# Mutating an antibody Fv against bacterial ribosomal protein bS20

The target was bacterial small ribosomal subunit protein bS20: MANTKQAKKRVRQAEKHRQHNASMRSMLRTYIKKVAAAITTGDQQVALSALREATPVIDSMVNKKIIHRNKAARHKSRLTAHIKKMGEQSSAAASK

The starting Fv, numbered sequentially along each chain, was: VH: EVQLQESGPSLVKPSQTLSLTCSVTGDSVTSDVWSWIRKFPGNKLEYMGYINKAGTSHYHPSLKSRISITRDTSKNQYYLQLNSVTTEDTATYYCASNTRFVWGAGTTVTVSS VL: DIVLTQSPATLSVTPGDSVSLSCRASQSVQDILHWYQQKSHESPRLLIKYANERASGIPSRFSGSGSGTDFTLSINSVETEDFGMYFCQQRLSLPATFGGGTKLEIK

Structure prediction before any mutation:
Amino acid sequence: MANTKQAKKRVRQAEKHRQHNASMRSMLRTYIKKVAAAITTGDQQVALSALREATPVIDSMVNKKIIHRNKAARHKSRLTAHIKKMGEQSSAAASK
Amino acid sequence: EVQLQESGPSLVKPSQTLSLTCSVTGDSVTSDVWSWIRKFPGNKLEYMGYINKAGTSHYHPSLKSRISITRDTSKNQYYLQLNSVTTEDTATYYCASNTRFVWGAGTTVTVSS
Amino acid sequence: DIVLTQSPATLSVTPGDSVSLSCRASQSVQDILHWYQQKSHESPRLLIKYANERASGIPSRFSGSGSGTDFTLSINSVETEDFGMYFCQQRLSLPATFGGGTKLEIK
């Protein structure tokens, strides 16, 4: 039989986890903004460096189940491909 | 189709400033990321730094205190300035396009009394 | 700084031989590794970008492989114009760095 003290403990623990997850998501957003800014400037080296710094944060969030592994893998793959292509010149650049 | 050509002095005295110019043709100096790379005697290559499309420069940490990379959009050129040179700065200096991987012909600079 | 170690330092071969040049990184550079050729009195020329993508105009006898820390440049049936220096470069981590080079020489 769960009592009121056990129920109150579960509420406190849930709130701590919610605050931690929000902090982790905010940190990831900051790293993703660095990558996006570097892409805007065309600076592949800074973009790759920022993505490398973000990778441990993304991996930690997957390990803590804040984001799904498949979503994280797709995001990293999409960003990496975009960064590699950002320096390529095309006569039809408008179509990209 | 993009071409890069280095120009500047071939001899610089110790403690002076080495200044080199890279003239870019076939593209705008604002349309790529442009770098300076040097090759020491003995075939060792060093990536000195670059200037990106926004005009922001990034430098090798060991050179950060004495290097400057700038550009002039009206002349379609970008520049290397290396202060307080020593004989260890003797090298062939190349300008290069980062995104096209195209290098200039290179210019040899000797630092000697 | 990521150190790139190229081996061997020198390869002596006869035209027609097939060779492999090694580049090992001190930590993972993913596939952000490029190969250049530099002949005497010339500027470097890009051969392979991103570990395995042959650059425009590069003969099919050149190929690249590897990822992470171990990379190989292969030349199938070396031709006389292939003799010179070969360098690997990583651009994943700032500062970008080069390997010490492999000299490909005749005999």

All structures and changes in binding here came from computation, not measurement.

## Mutant 1: heavy threonine 99 to tyrosine, light leucine 94 to isoleucine

In terms of predicted binding, this pair improved on the starting design and became the current lead. In CDR-H3, heavy Thr99 had rested against target Gly87 alone. Tyrosine also reached target Gln44 and Met86 and hydrogen-bonded to the backbone of Gly42 and Gln44. Light Ile94 kept leucine's contacts with target Gln45 and Val46. The new contacts pointed toward the tyrosine, but this mutant could not separate the mutations.

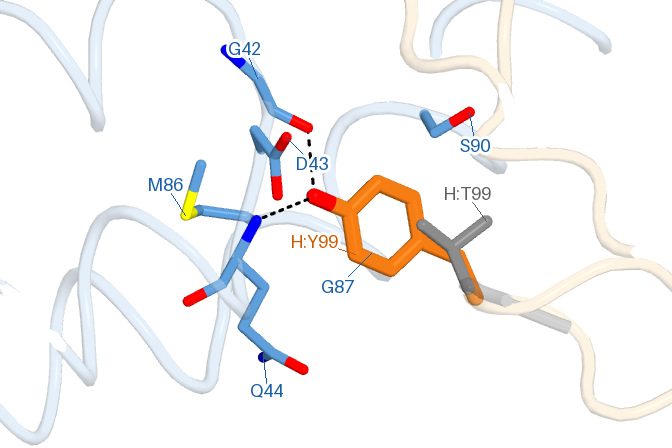
Heavy threonine 99 to tyrosine near target Gly42, Gln44, Met86 and Gly87, with the old side chain gray, the new one orange and the target blue. These views use one predicted model apiece and draw its polar contacts as dashes; the discussion ignores those that don't recur across predictions.

## Mutant 2: heavy tyrosine 99 to asparagine, light tyrosine 50 to valine

This form was predicted to grip the target far less tightly than the current lead. Heavy Asn99 retained only target Gly87, losing the backbone hydrogen bonds. In CDR-L2, light Tyr50 had hydrogen-bonded to target Gln44 and lain against Lys84, whereas valine made no lasting contact. Both replacements were probably too short, and new heavy-chain contacts with target Thr41 and Gly42 did not compensate.

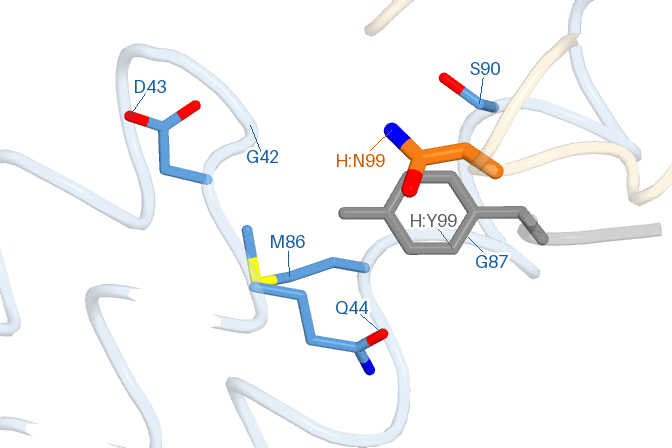
Heavy tyrosine 99 to asparagine, with target Gly42, Gln44, Met86 and Gly87.

## Mutant 3: light tyrosine 50 to serine

The serine variant was expected to bind more weakly than the current lead. Light Ser50 lost the hydrogen bond to target Gln44 and only grazed Lys84. A hydroxyl was apparently of little use without the ring that carried it across the gap.

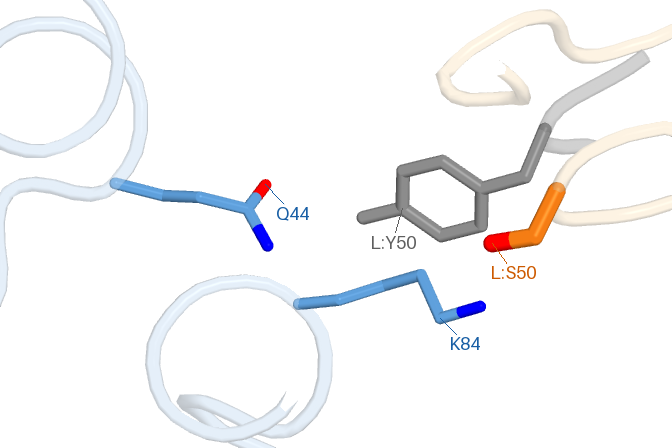
Light tyrosine 50 to serine, with target Gln44 and Lys84.

## Mutant 4: light aspartate 31 to asparagine, light serine 93 to proline

For modelled binding, these mutations were a step backward from the current lead. Neutralizing light Asp31 in CDR-L1 removed its salt bridge to target Lys84, although light Glu53 formed one instead. In CDR-L3, light Pro93 sat more closely against target Arg52 than serine had, while heavy Tyr99 lost target Met86. Either the missing charge or proline's constraint on the loop could have been responsible.

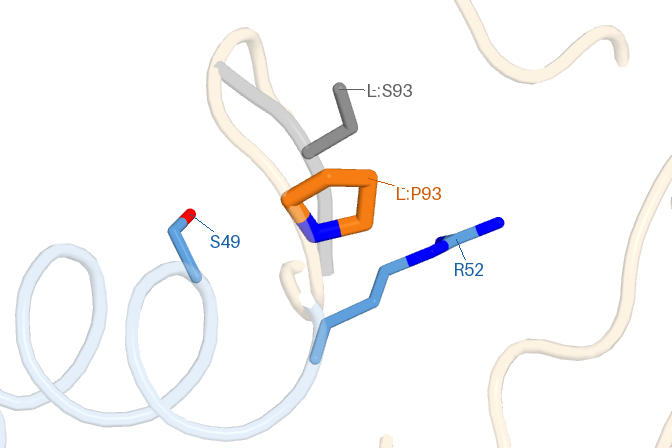
Light serine 93 to proline, with target Ser49 and Arg52.

## Mutant 5: heavy lysine 53 to arginine, light leucine 92 to phenylalanine

In the predictions, this form gripped about as tightly as the current lead, which was retained. Heavy Lys53 in CDR-H2 had only skimmed the target, while arginine hydrogen-bonded to the backbone of target Ile39, Thr40, Thr41 and Ser90. Light Phe92 stayed against target Arg52 and added a backbone hydrogen bond to it. The richer contacts did not explain the flat result.

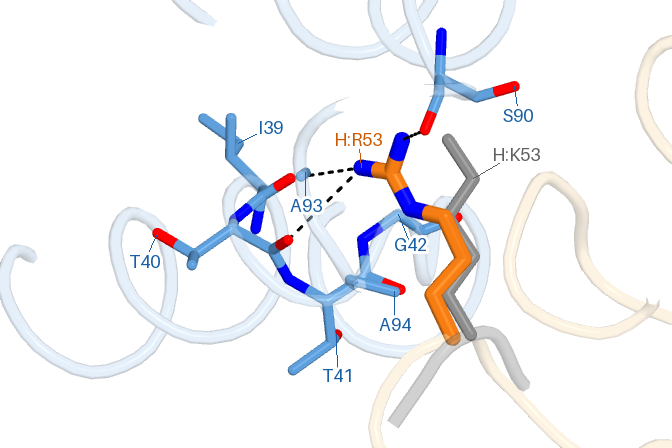
Heavy lysine 53 to arginine, with target Ile39, Thr40, Thr41 and Ser90.

## Mutant 6: light alanine 96 to leucine

The leucine variant was expected to bind more tightly than the current lead, and replaced it. Light Ala96 in CDR-L3 had scarcely reached target Gln45. Leucine settled against that residue, and the backbone of light Arg91 gained a hydrogen bond to it. Filling this space seemingly outweighed losing the heavy Tyr47 hydrogen bond to target Gln45 and the heavy His58 contact with target Val46.

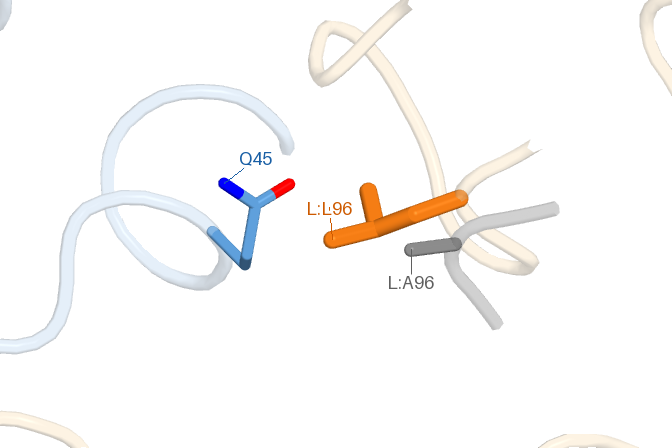
Light alanine 96 to leucine, with target Gln45.

## Mutant 7: light asparagine 52 to serine

In computed binding, this mutation was neither a gain nor a loss against the current lead, and it was not kept. Neither side chain at this CDR-L2 position engaged the target consistently, which probably explained the indifference.

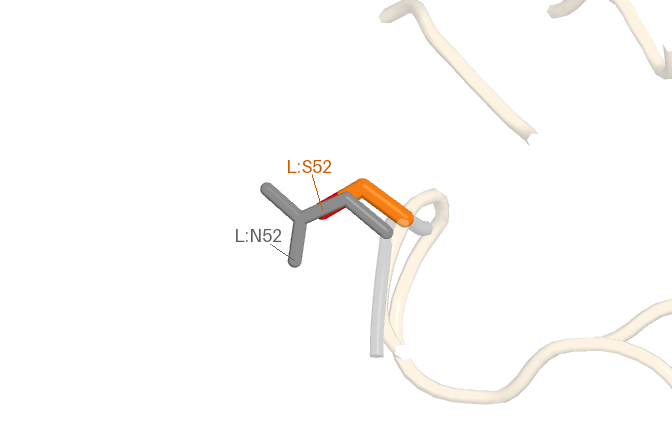
Light asparagine 52 to serine, with no target residue near enough to draw.

## Mutant 8: heavy tyrosine 99 to serine

The serine form had a weaker predicted grip than the current lead. Like threonine and asparagine before it, heavy Ser99 touched only target Gly87 and missed the backbone of Gly42 and Gln44. This single mutation isolated the tyrosine's value and suggested that small polar residues lacked the necessary reach.

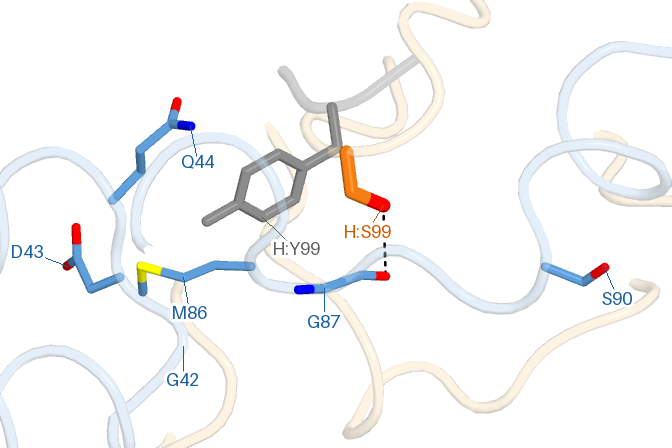
Heavy tyrosine 99 to serine, with target Gly42, Gln44, Met86 and Gly87.

## Mutant 9: heavy serine 31 to lysine

The lysine variant was expected to bind about as tightly as the current lead, and was not carried forward. In CDR-H1, a faint contact with target Ser90 became a backbone hydrogen bond. Light Glu53 also came near the similarly charged target Glu88, possibly offsetting any benefit.

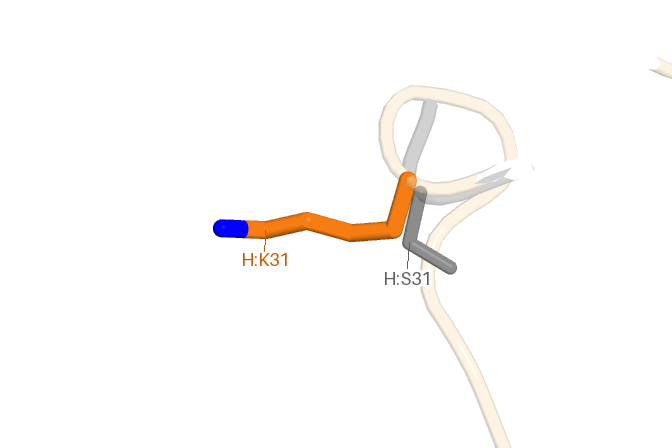
Heavy serine 31 to lysine, with no target residue near enough to draw.

## Mutant 10: light isoleucine 32 to phenylalanine

For predicted binding, this mutation was an improvement, and the mutant took over as the current lead. Light Ile32 in CDR-L1 had met only target Leu48. Phenylalanine kept that contact and extended to target Thr80, Ile83 and Lys84. These helical residues offered a largely nonpolar surface, including lysine's hydrocarbon stem, which likely suited a broad hydrophobic ring.

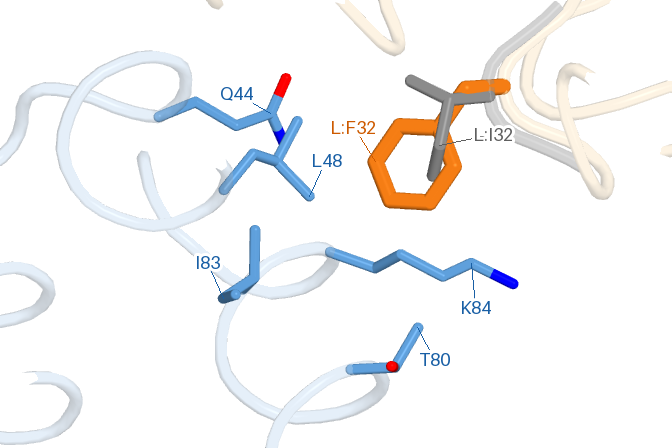
Light isoleucine 32 to phenylalanine, with target Leu48, Thr80, Ile83 and Lys84.

## Mutant 11: heavy histidine 58 to tyrosine, light phenylalanine 32 to tyrosine

As modelled, this form held the target less tightly than the current lead. Heavy Tyr58 in CDR-H2 made firmer contact with target Val46 than histidine had. Light Tyr32, however, kept only target Leu48, losing Thr80, Ile83 and Lys84. Its added hydroxyl may have fitted that nonpolar patch poorly, though the pairing left the cause open.

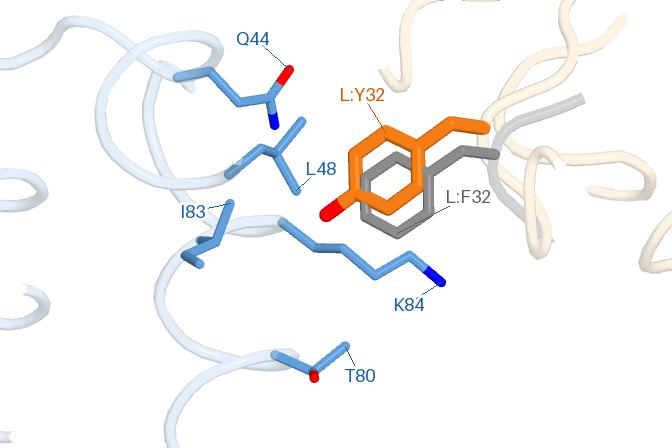
Light phenylalanine 32 to tyrosine, with target Leu48, Thr80, Ile83 and Lys84.

## Mutant 12: light aspartate 31 to glycine, light leucine 96 to phenylalanine

This variant was expected to bind about as well as the current lead, which stayed in place. Light Gly31 gave up the salt bridge to target Lys84, while light Phe96 preserved the contact with target Gln45. Backbone hydrogen bonds appeared from light Gln30 to target Lys84 and from light Leu92 to target Gln45. Either the salt bridge mattered little or the other changes covered its loss.

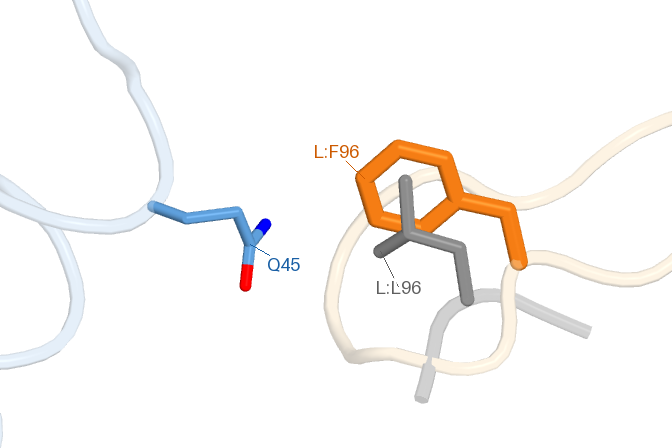
Light leucine 96 to phenylalanine, with target Gln45.

## Mutant 13: light tyrosine 50 to arginine

In terms of computed binding, arginine was a step back from the current lead. It stayed against target Lys84 and gained a salt bridge to Glu88, but lost the hydrogen bond to Gln44. Light Phe32 also slipped away from target Thr80 and Ile83. As with valine and serine, losing the ring and its hydrogen bond seemed costly, even with a complementary charge in exchange.

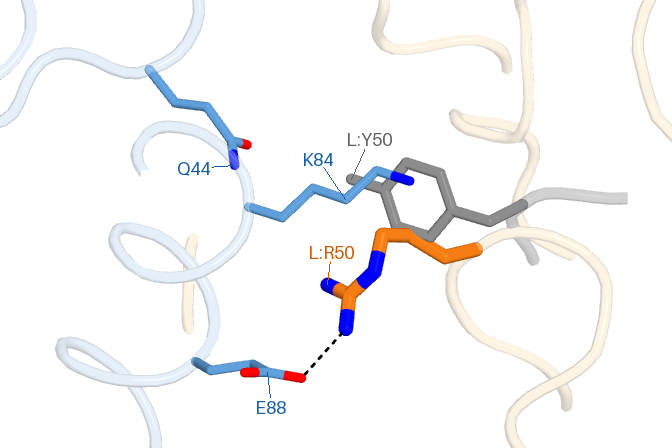
Light tyrosine 50 to arginine, with target Gln44, Lys84 and Glu88.

## Mutant 14: light leucine 96 to isoleucine

The isoleucine form was predicted to grip about as tightly as the current lead, so leucine stayed. Both isomers nestled against target Gln45, suggesting that hydrophobic bulk mattered more here than exact shape.

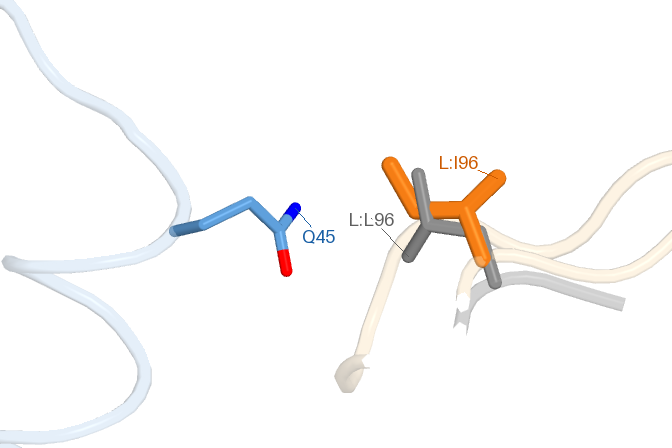
Light leucine 96 to isoleucine, with target Gln45.

## Mutant 15: heavy serine 31 to alanine, heavy histidine 58 to tyrosine

This variant was expected to bind much like the current lead, and was not adopted. Heavy Ala31 brushed target Ser90 as serine had, and heavy Tyr58 again leaned on target Val46. Its apparent harmlessness here made light Tyr32 the likelier cause of the setback in mutant 11.

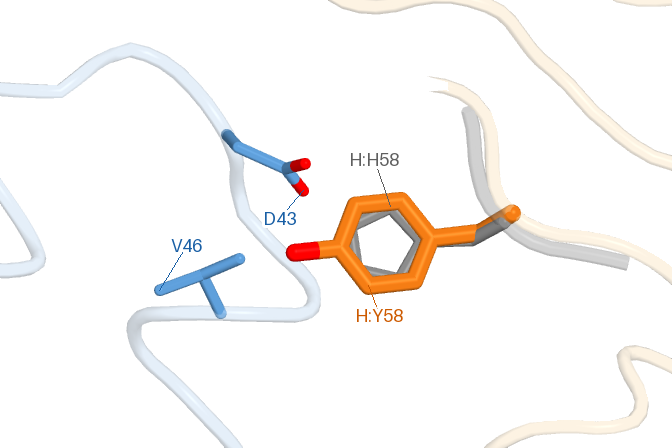
Heavy histidine 58 to tyrosine, with target Asp43 and Val46.

## Mutant 16: heavy tyrosine 50 to leucine, light isoleucine 94 to leucine

For predicted binding, this pair lost ground against the current lead. Heavy Tyr50 in CDR-H2 had hydrogen-bonded to target Asp43 and lain across Asp43 and Gln45. Leucine, with no side-chain donor, kept only a glancing contact with Gln45. The reversion at light 94 preserved its own contact with target Gln45, so the heavy mutation was the stronger suspect.

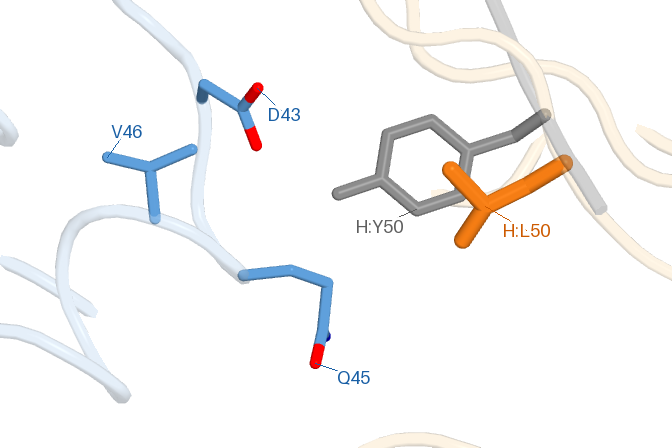
Heavy tyrosine 50 to leucine, with target Asp43, Gln45 and Val46.

## Mutant 17: heavy tyrosine 50 to isoleucine

The isoleucine form was computed to grip less tightly than the current lead. Heavy Ile50 made no persistent contact, and a new contact between heavy Lys53 and target Gly42 did not make up for it. Hydrophobicity alone apparently could not replace a ring that delivered a hydroxyl to target Asp43.

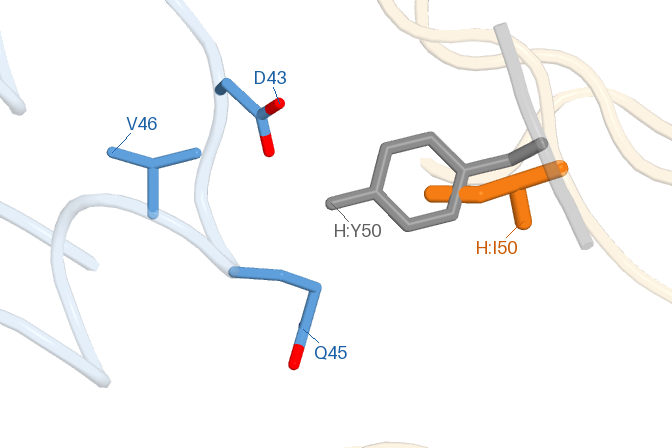
Heavy tyrosine 50 to isoleucine, with target Asp43, Gln45 and Val46.

## The final design and what the predictions favored

The best design overall was mutant 10: VH: EVQLQESGPSLVKPSQTLSLTCSVTGDSVTSDVWSWIRKFPGNKLEYMGYINKAGTSHYHPSLKSRISITRDTSKNQYYLQLNSVTTEDTATYYCASNYRFVWGAGTTVTVSS VL: DIVLTQSPATLSVTPGDSVSLSCRASQSVQDFLHWYQQKSHESPRLLIKYANERASGIPSRFSGSGSGTDFTLSINSVETEDFGMYFCQQRLSIPLTFGGGTKLEIK

It combined heavy threonine 99 to tyrosine with light isoleucine 32 to phenylalanine, light leucine 94 to isoleucine and light alanine 96 to leucine. Its predicted binding was far better than the start's, with moderate confidence in the modelled interface.

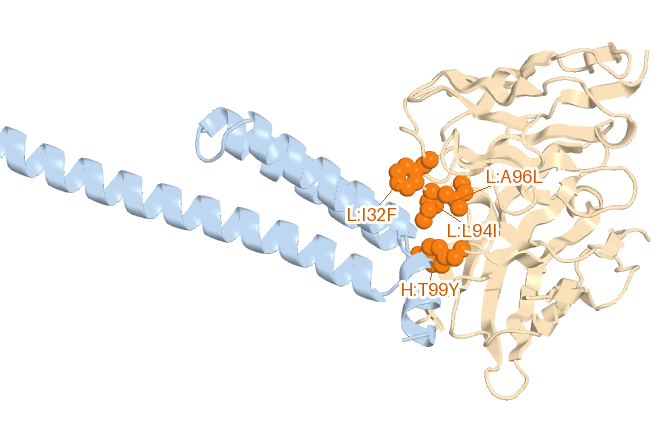
The whole final complex, with the target pale blue, the binder pale orange and side chains that differ from the start as orange spheres.

The predictions favored tyrosines around target Gly42 to Gln45: heavy Tyr99 for the target backbone, heavy Tyr50 for target Asp43 and light Tyr50 for target Gln44. They also favored phenylalanine at light 32 against target Leu48, Thr80, Ile83 and Lys84, and a hydrophobic residue larger than alanine at light 96 beside target Gln45.

They argued against smaller residues at those tyrosine positions, arginine at light 50 and probably tyrosine at light 32. Mutants that added contacts at heavy 31, 53 or 58 brought no predicted gain, so extra contacts alone were a poor guide.